Biochemist: How does an antibody hold a surface that mixes greasy helical side chains with charged groups and exposed backbone? Burying the first pays, but burying the others without partners costs energy. Our target is a TusA family sulfurtransferase from an Oceanospirillaceae bacterium.

The target sequence is MWALIYSRFLCVKTDTTAKTNIDTATAQESWQLLLDAQGLQCPLPLLKAKRAISQLAQKDCLKVLATDSGSQGDFAAWTRLAGHHLHQSQCIDGVYHYLIEKA

The starting Fv is VH: EVQLVESGGGLVQPGGSLRLSCVASGFTFSDDSMNWVRQAPGKGLEWLSYISDSGSVIYYADSVKGRFTISRDNAKNSMYLQMNSLRAEDTAVYYCVRLFLDFSDDGTAKISASWGQGTLVTVSS VL: DIVMTQSPLSLPVTPGEPASISCRSSQSLLKNNVNFLDWYLQKPGQSPQLLIYLASDRASGVPDRFSGSGSGTDFTLKISRVEAEDVGVYYCMQTRDTYTFGQGTRLEIK

Predicted complex (target, then binder):
């Protein structure tokens, strides 16, 4: 019980060799647009992501980086309501990574 | 003062068709996803269909897939449910449902819902 | 085809006491560290209202005596102190793969 709650909010630390998830498209996933929303407080990462994804074509992916932990709930709620596919939601070294496919 | 007003319900014979409308006011309709949910008399809730804010994403429950078609006209603040090949088990009150992000004073986003009053569809010979 | 099962189906409660309603899904509702489970209340003669979304987040305007918990396939709605206005039918709804309501739990004052 406690481990599930704890793991939901746990940020995973990785070494610098994992920065391919930040600096370049990963070998398995790619995006057409990167939104760097680090340092922004909720709801700003969400509001900027909504604006950014409106510029994309259907099936294009938006990559979002955020540091406010509240962004996890915001992006889950938003993508459900908009029908977008949230392919990735993970935290690495205090940075939340989201990969969102425009529906 | 958000309002969702359903219309188009009535009595129809099995195999018939009806078109339900939901007219929205008091919010920016084009920003929100919309749903149809029904409740048969004395029974529980059944989700039927979802349509995204732009209309580009549509889902149906298996019970209505192929018979019902959801659509929206954002210029008219309206959502529709075209119901074909109606059956007795489609007898229910039909609700249009808005789900939206509501921002609190502290800047957090929360999900909220608005429901219409419902329109009754009776399928009987 | 995610089946949602609620228990109990009827829940008589003395005012001022806690209540607990269980909801179980046939498949895990956990995706990307988020549980896609909502709770609704339908009061007598009214349209339903959203109480909890994403298993544990309260919808706007919902009092803090309502709380949701659980993960994966097992979820619980708790009312810390039942009031007379809380009577009605409670539904869980999965939102992971399309949407599906549970069969409902009728909460009554005894």

Structural biologist: Every structure and binding outcome here is computed rather than measured. H: and L: mark the antibody's heavy and light chains, target residues have no prefix, and numbering is sequential along each chain.

Biochemist: The first design combines H:S56→F, H:Y59→F and L:Y99→Q. H:S56 hydrogen bonds to the A103 backbone, H:Y59 grazes G83 and H85, and L:Y99 grazes R80. Is this bad news for binding?

Structural biologist: Yes, predicted binding suffers badly, and we keep the starting design. No reliable pose emerges. All three substitutions remove a hydroxyl, which may matter, but their effects cannot be separated.

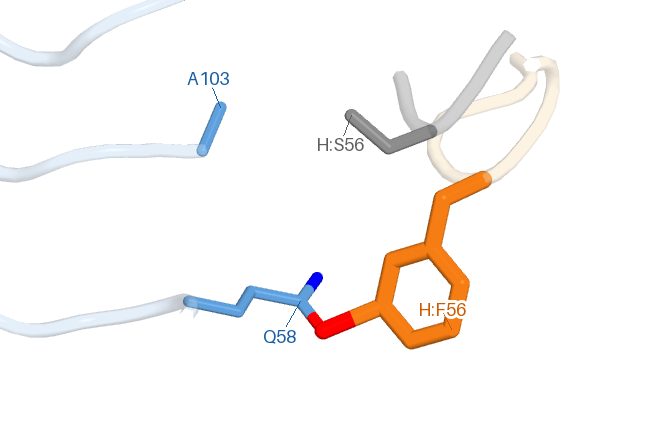
H:S56→F near Q58 and A103, with the old side chain gray, the new one orange and target residues blue. Each close-up shows one of several predicted models, with close polar atoms joined by dashes; only those that persist from model to model count as bonds in the text.

Biochemist: Would ordering H:S52→W, L:F36→M and L:T95→W give me a better binder? H:S52 skims A82, L:F36 skims A76 and R80, and L:T95 rests against R80.

Structural biologist: No, an equivalent one is predicted, so the current lead stays. H:W52 covers A82 and G83, L:W95 keeps the R80 contact, and L:M36 has no stable partner. H:D31 gains a salt bridge to K50, but backbone hydrogen bonds from H:S33 to L81 and H:Y50 to G83 disappear. Gains and losses plausibly cancel.

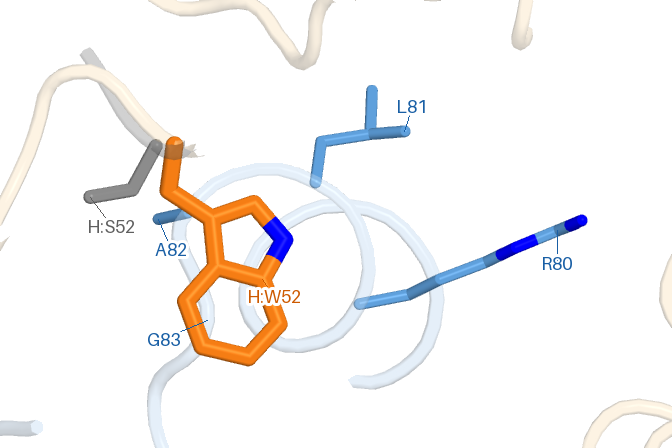
H:S52→W beside R80, L81, A82 and G83.

Biochemist: Classify H:G107→W, L:N32→T and L:D38→Q together: enhancing, neutral or detrimental? H:G107 brushes C42 and P43, L:N32 bonds to the L86 backbone and touches S89, and L:D38 forms a salt bridge with R80.

Structural biologist: Strongly detrimental in the prediction, with no trustworthy pose. Losing the charge opposite R80, shortening the polar reach toward the strand, or crowding CDR-H3 with tryptophan could each contribute.

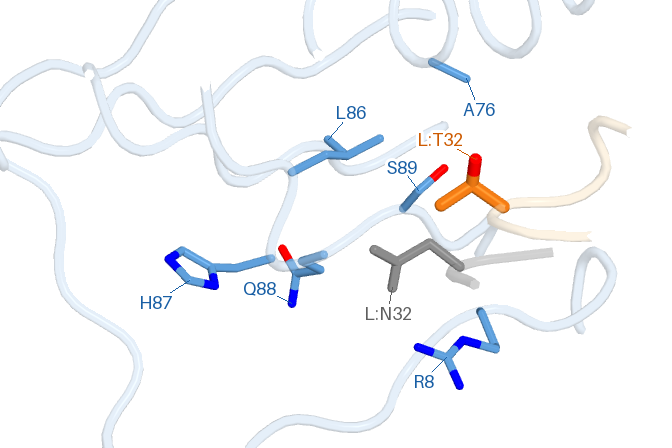
L:N32→T near L86, H87, Q88 and S89.

Biochemist: Does binding rise after H:I111→L? This CDR-H3 isoleucine lies against A77 and L81 on a target helix.

Structural biologist: Yes, predicted binding rises, and this becomes the current lead. Leucine keeps L81 and gives up A77. Meanwhile H:S33 settles against L81, H:V57 meets G83, and H:Y50 bonds to the R80 backbone. Moving the side chain's branch point may let the heavy chain seat differently.

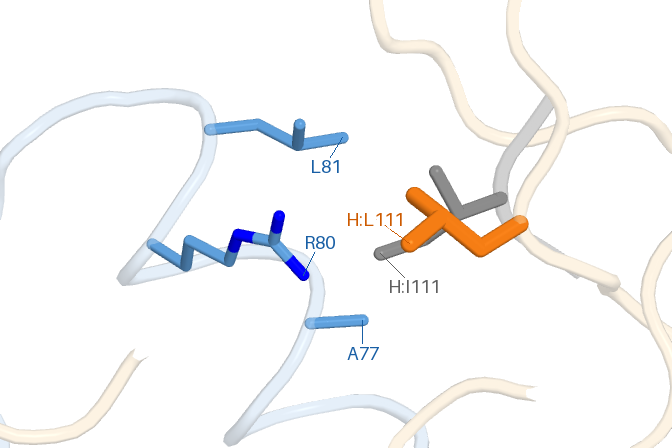
H:I111→L beside A77, R80 and L81.

Biochemist: With H:L99→I, L:N33→R and L:L54→Y, would the antibody hold on more firmly? H:L99 presses against L81, L:N33 grazes Q72 and S89, and L:L54 covers G73 and A76.

Structural biologist: No, far less firmly, the prediction says, and we leave them behind. Without a dependable pose, I can only suggest that the larger light-chain residues crowd the helix, or that isoleucine fits L81 poorly here.

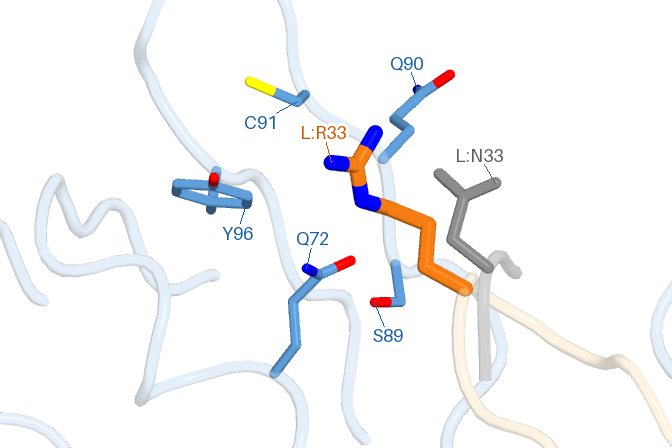
L:N33→R near Q72, S89 and Q90, with the variant laid onto the earlier design's pose.

Biochemist: Does L:D97→H compromise binding? This CDR-L3 aspartate has no lasting target contact.

Structural biologist: No, it is predicted to match the current lead, which stays. Histidine finds no partner either, so this charge probably matters little to the interface.

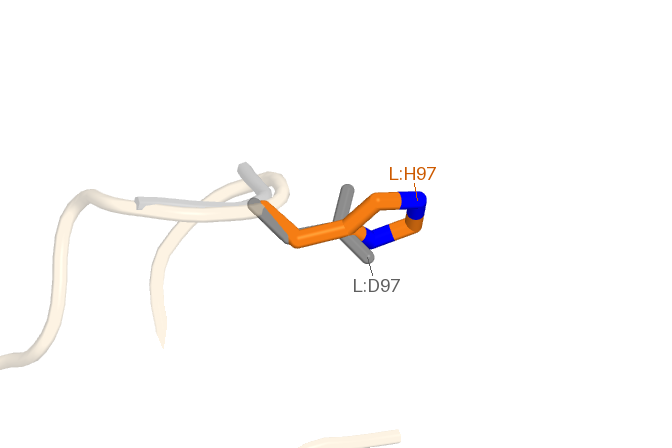
L:D97→H, with the old binder laid onto the new pose and no target residue close enough to draw.

Biochemist: Are H:Y59→I, H:L99→H and L:L54→M bad news? H:Y59 brushes H85, H:L99 sits against L81, and L:L54 against G73 and A76.

Structural biologist: Yes, modelled binding suffers, so none is kept. L:M54 preserves the leucine's contacts, but H:I59 loses touch and H:H99 only skims R80 and L81. L:Y99 also loses a hydrogen bond to R80, though L:N32 gains one to the H87 backbone. A polar ring beside greasy L81 is a plausible but unproven culprit.

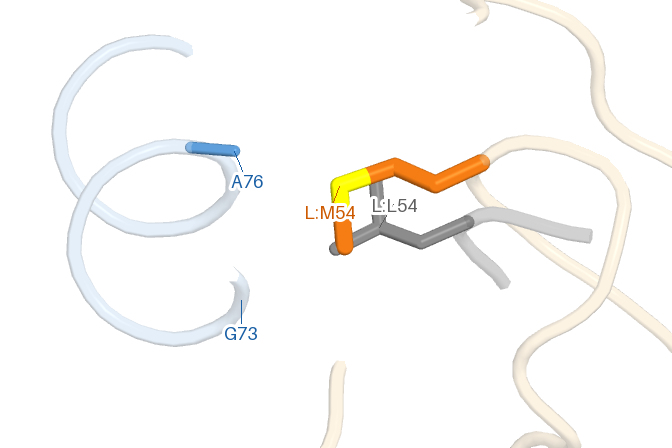
L:L54→M beside G73 and A76.

Biochemist: Would L:D38→N alone, replacing the salt-bridge partner of R80, give me a better binder?

Structural biologist: No, a worse one is expected, and the aspartate stays. Asparagine is similar in size but uncharged, and makes no stable contact. L:F36 and the L:T95 backbone engage R80 instead, while the heavy-chain contacts gained with H:L111 vanish. R80 appears to need a negative charge here.

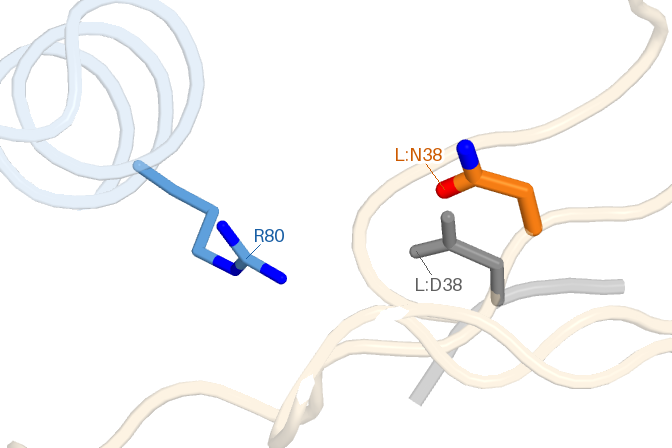
L:D38→N near R80.

Biochemist: How would you classify H:S52→N with L:N32→H? H:S52 just reaches A82, while L:N32 now lies against Q88 and S89, bonding to S89 through its own backbone.

Structural biologist: Strongly enhancing by prediction, and the pair enters the current lead. H:N52 hydrogen bonds to the A82 backbone. L:H32 keeps the S89 bond, adds one to the L86 backbone, and lies against both residues. L:N33 and L:V34 also pick up Q72. Both new side chains seem long enough to satisfy exposed backbone, though the credit cannot be divided.

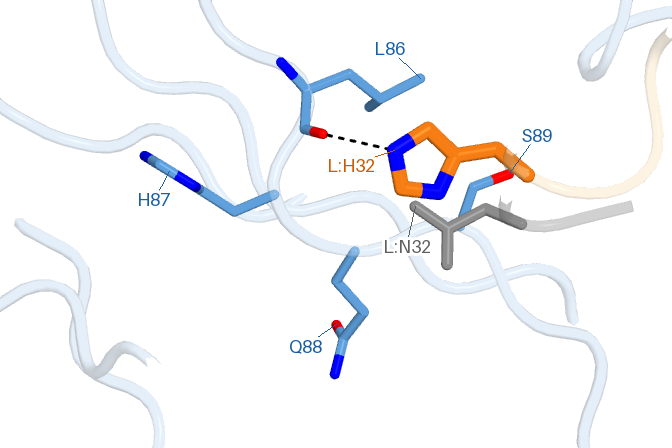
L:N32→H along L86, H87, Q88 and S89.

Biochemist: Does binding rise after H:L99→M and L:L54→F? These leucines touch L81 and the G73/A76 patch, respectively.

Structural biologist: No, it falls in the prediction, and both leucines stay. H:M99 only grazes R80 and L81, while L:F54 shifts to A76 and A77. The L:H32 bond to S89 and the new Q72 contacts disappear. Being hydrophobic is apparently not enough, and shape may matter too.

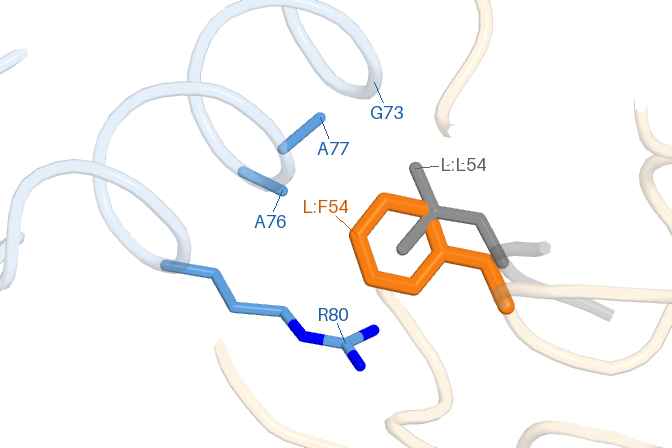
L:L54→F near G73, A76, A77 and R80.

Biochemist: Would H:A109→V and L:N33→E make the grip firmer? H:A109 brushes P43, L46 and D74, and L:N33 hydrogen bonds to Q72.

Structural biologist: No, the computed grip is weaker, so neither is kept. Valine fits against P43 and L46, and glutamate still bonds to Q72, so the contacts don't explain the loss. Partly burying an unpaired charge is one possibility.

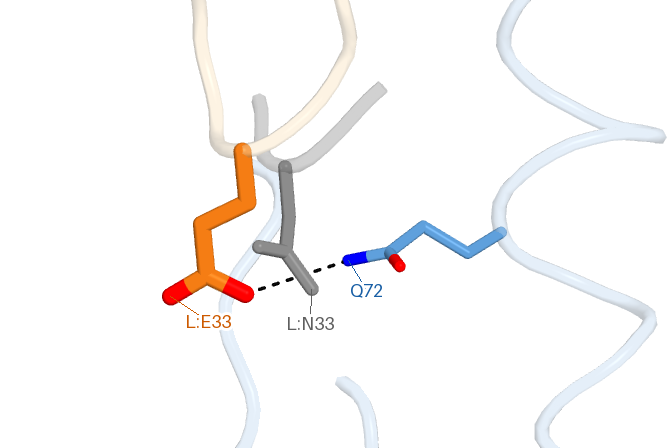
L:N33→E beside Q72.

Biochemist: Do H:N52→S and H:L99→K compromise binding? They replace the bond to the A82 backbone and the leucine against L81.

Structural biologist: Yes, severely, according to the prediction, and the current lead stands. Serine only skims A82, though H:Y50 picks up that backbone. Lysine still touches L81, but probably brings a charge into greasy surroundings near R80. The L:H32 bond to S89 and the L:N33 and L:V34 contacts with Q72 also go. Either substitution could be responsible.

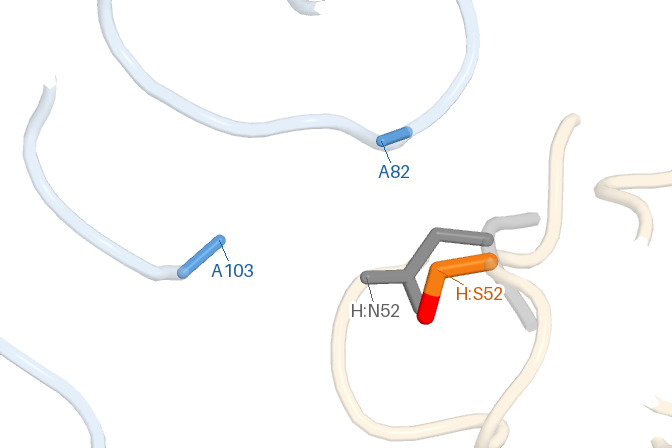
H:N52→S near A82 and A103.

Biochemist: Is H:K110→V bad news? This CDR-H3 lysine makes no consistent target contact.

Structural biologist: Yes, predicted binding suffers, and lysine stays. Valine has no partner either, yet H:F103 loses L46, and the bonds from L:H32 to S89 and L:N33 to Q72 break. The effect is presumably indirect, perhaps through the loop's shape.

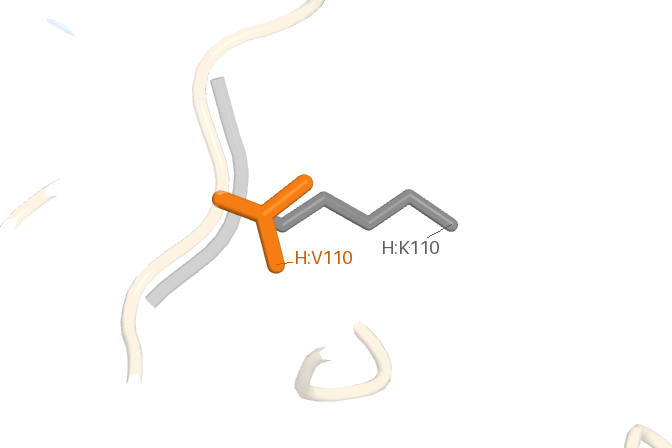
H:K110→V, with the old binder laid onto the new pose and no target residue close enough to draw.

Biochemist: Would ordering H:L111→I, restoring the original residue against L81, give me a better binder?

Structural biologist: No, an equivalent one is predicted, so leucine remains. Isoleucine regains A77, while the bonds from H:N52 to A82 and L:H32 to S89 drop out. Leucine's earlier advantage seems to depend on the surrounding sequence.

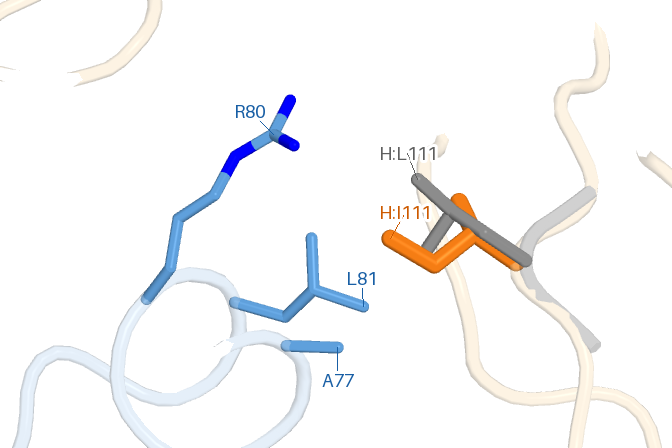
H:L111→I beside A77, R80 and L81.

Biochemist: Classify H:G55→S, L:N33→G and L:D57→K. L:N33 bonds to Q72, while the other two have no regular target contact.

Structural biologist: Enhancing, in the prediction, and all three join the current lead. H:S55 has no stable partner, L:G33 only brushes Q72, and L:K57 grazes G73. These contacts don't explain the gain. Glycine may relax CDR-L1, or lysine may suit the region near acidic D74, but neither is tested alone.

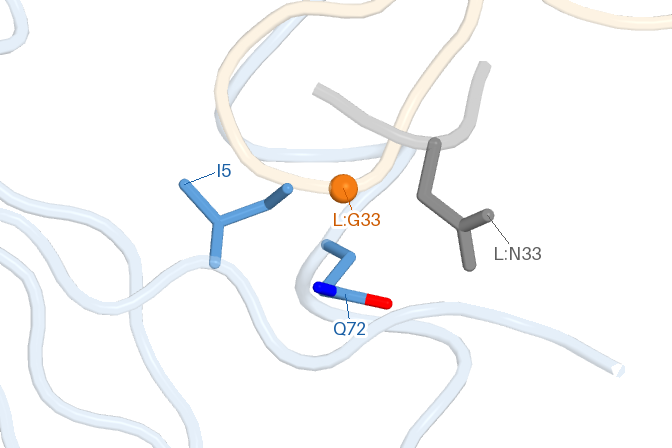
L:N33→G near I5 and Q72.

Biochemist: Which design is best overall?

Structural biologist: This last one, which has a confidently modelled interface and is predicted to bind far better than the start. It carries H:S52→N, H:G55→S, H:I111→L, L:N32→H, L:N33→G and L:D57→K.

Its sequence is VH: EVQLVESGGGLVQPGGSLRLSCVASGFTFSDDSMNWVRQAPGKGLEWLSYINDSSSVIYYADSVKGRFTISRDNAKNSMYLQMNSLRAEDTAVYYCVRLFLDFSDDGTAKLSASWGQGTLVTVSS VL: DIVMTQSPLSLPVTPGEPASISCRSSQSLLKHGVNFLDWYLQKPGQSPQLLIYLASKRASGVPDRFSGSGSGTDFTLKISRVEAEDVGVYYCMQTRDTYTFGQGTRLEIK

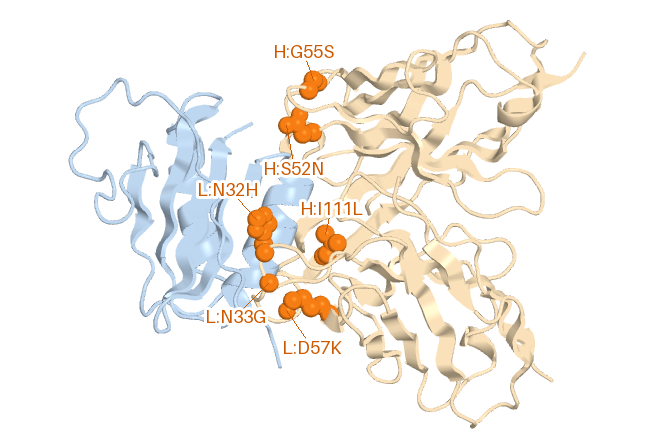
The final complex, with the target pale blue, the binder pale orange and side chains that differ from the start as orange spheres.

Biochemist: So what does this target want from a binder?

Structural biologist: The predictions favor hydrophobic cover for L81 from H:L99, H:L101 and H:L111, with H:F103 against P43, L46 and L47. For R80 they favor a carboxylate at L:D38, flanked by L:T95 and L:Y99. Exposed backbone takes hydrogen-bonding partners: H:S33, H:Y50 and H:N52 along L81 to G83, and L:H32 at L86 and S89.

They argue against neutralizing L:D38 or putting valine in place of H:K110, even though that lysine has no steady contact. Every design replacing H:L99 also fares worse, although always with other substitutions alongside, so leucine is the cautious choice there. Added bulk or extra contacts alone do not reliably improve predicted binding.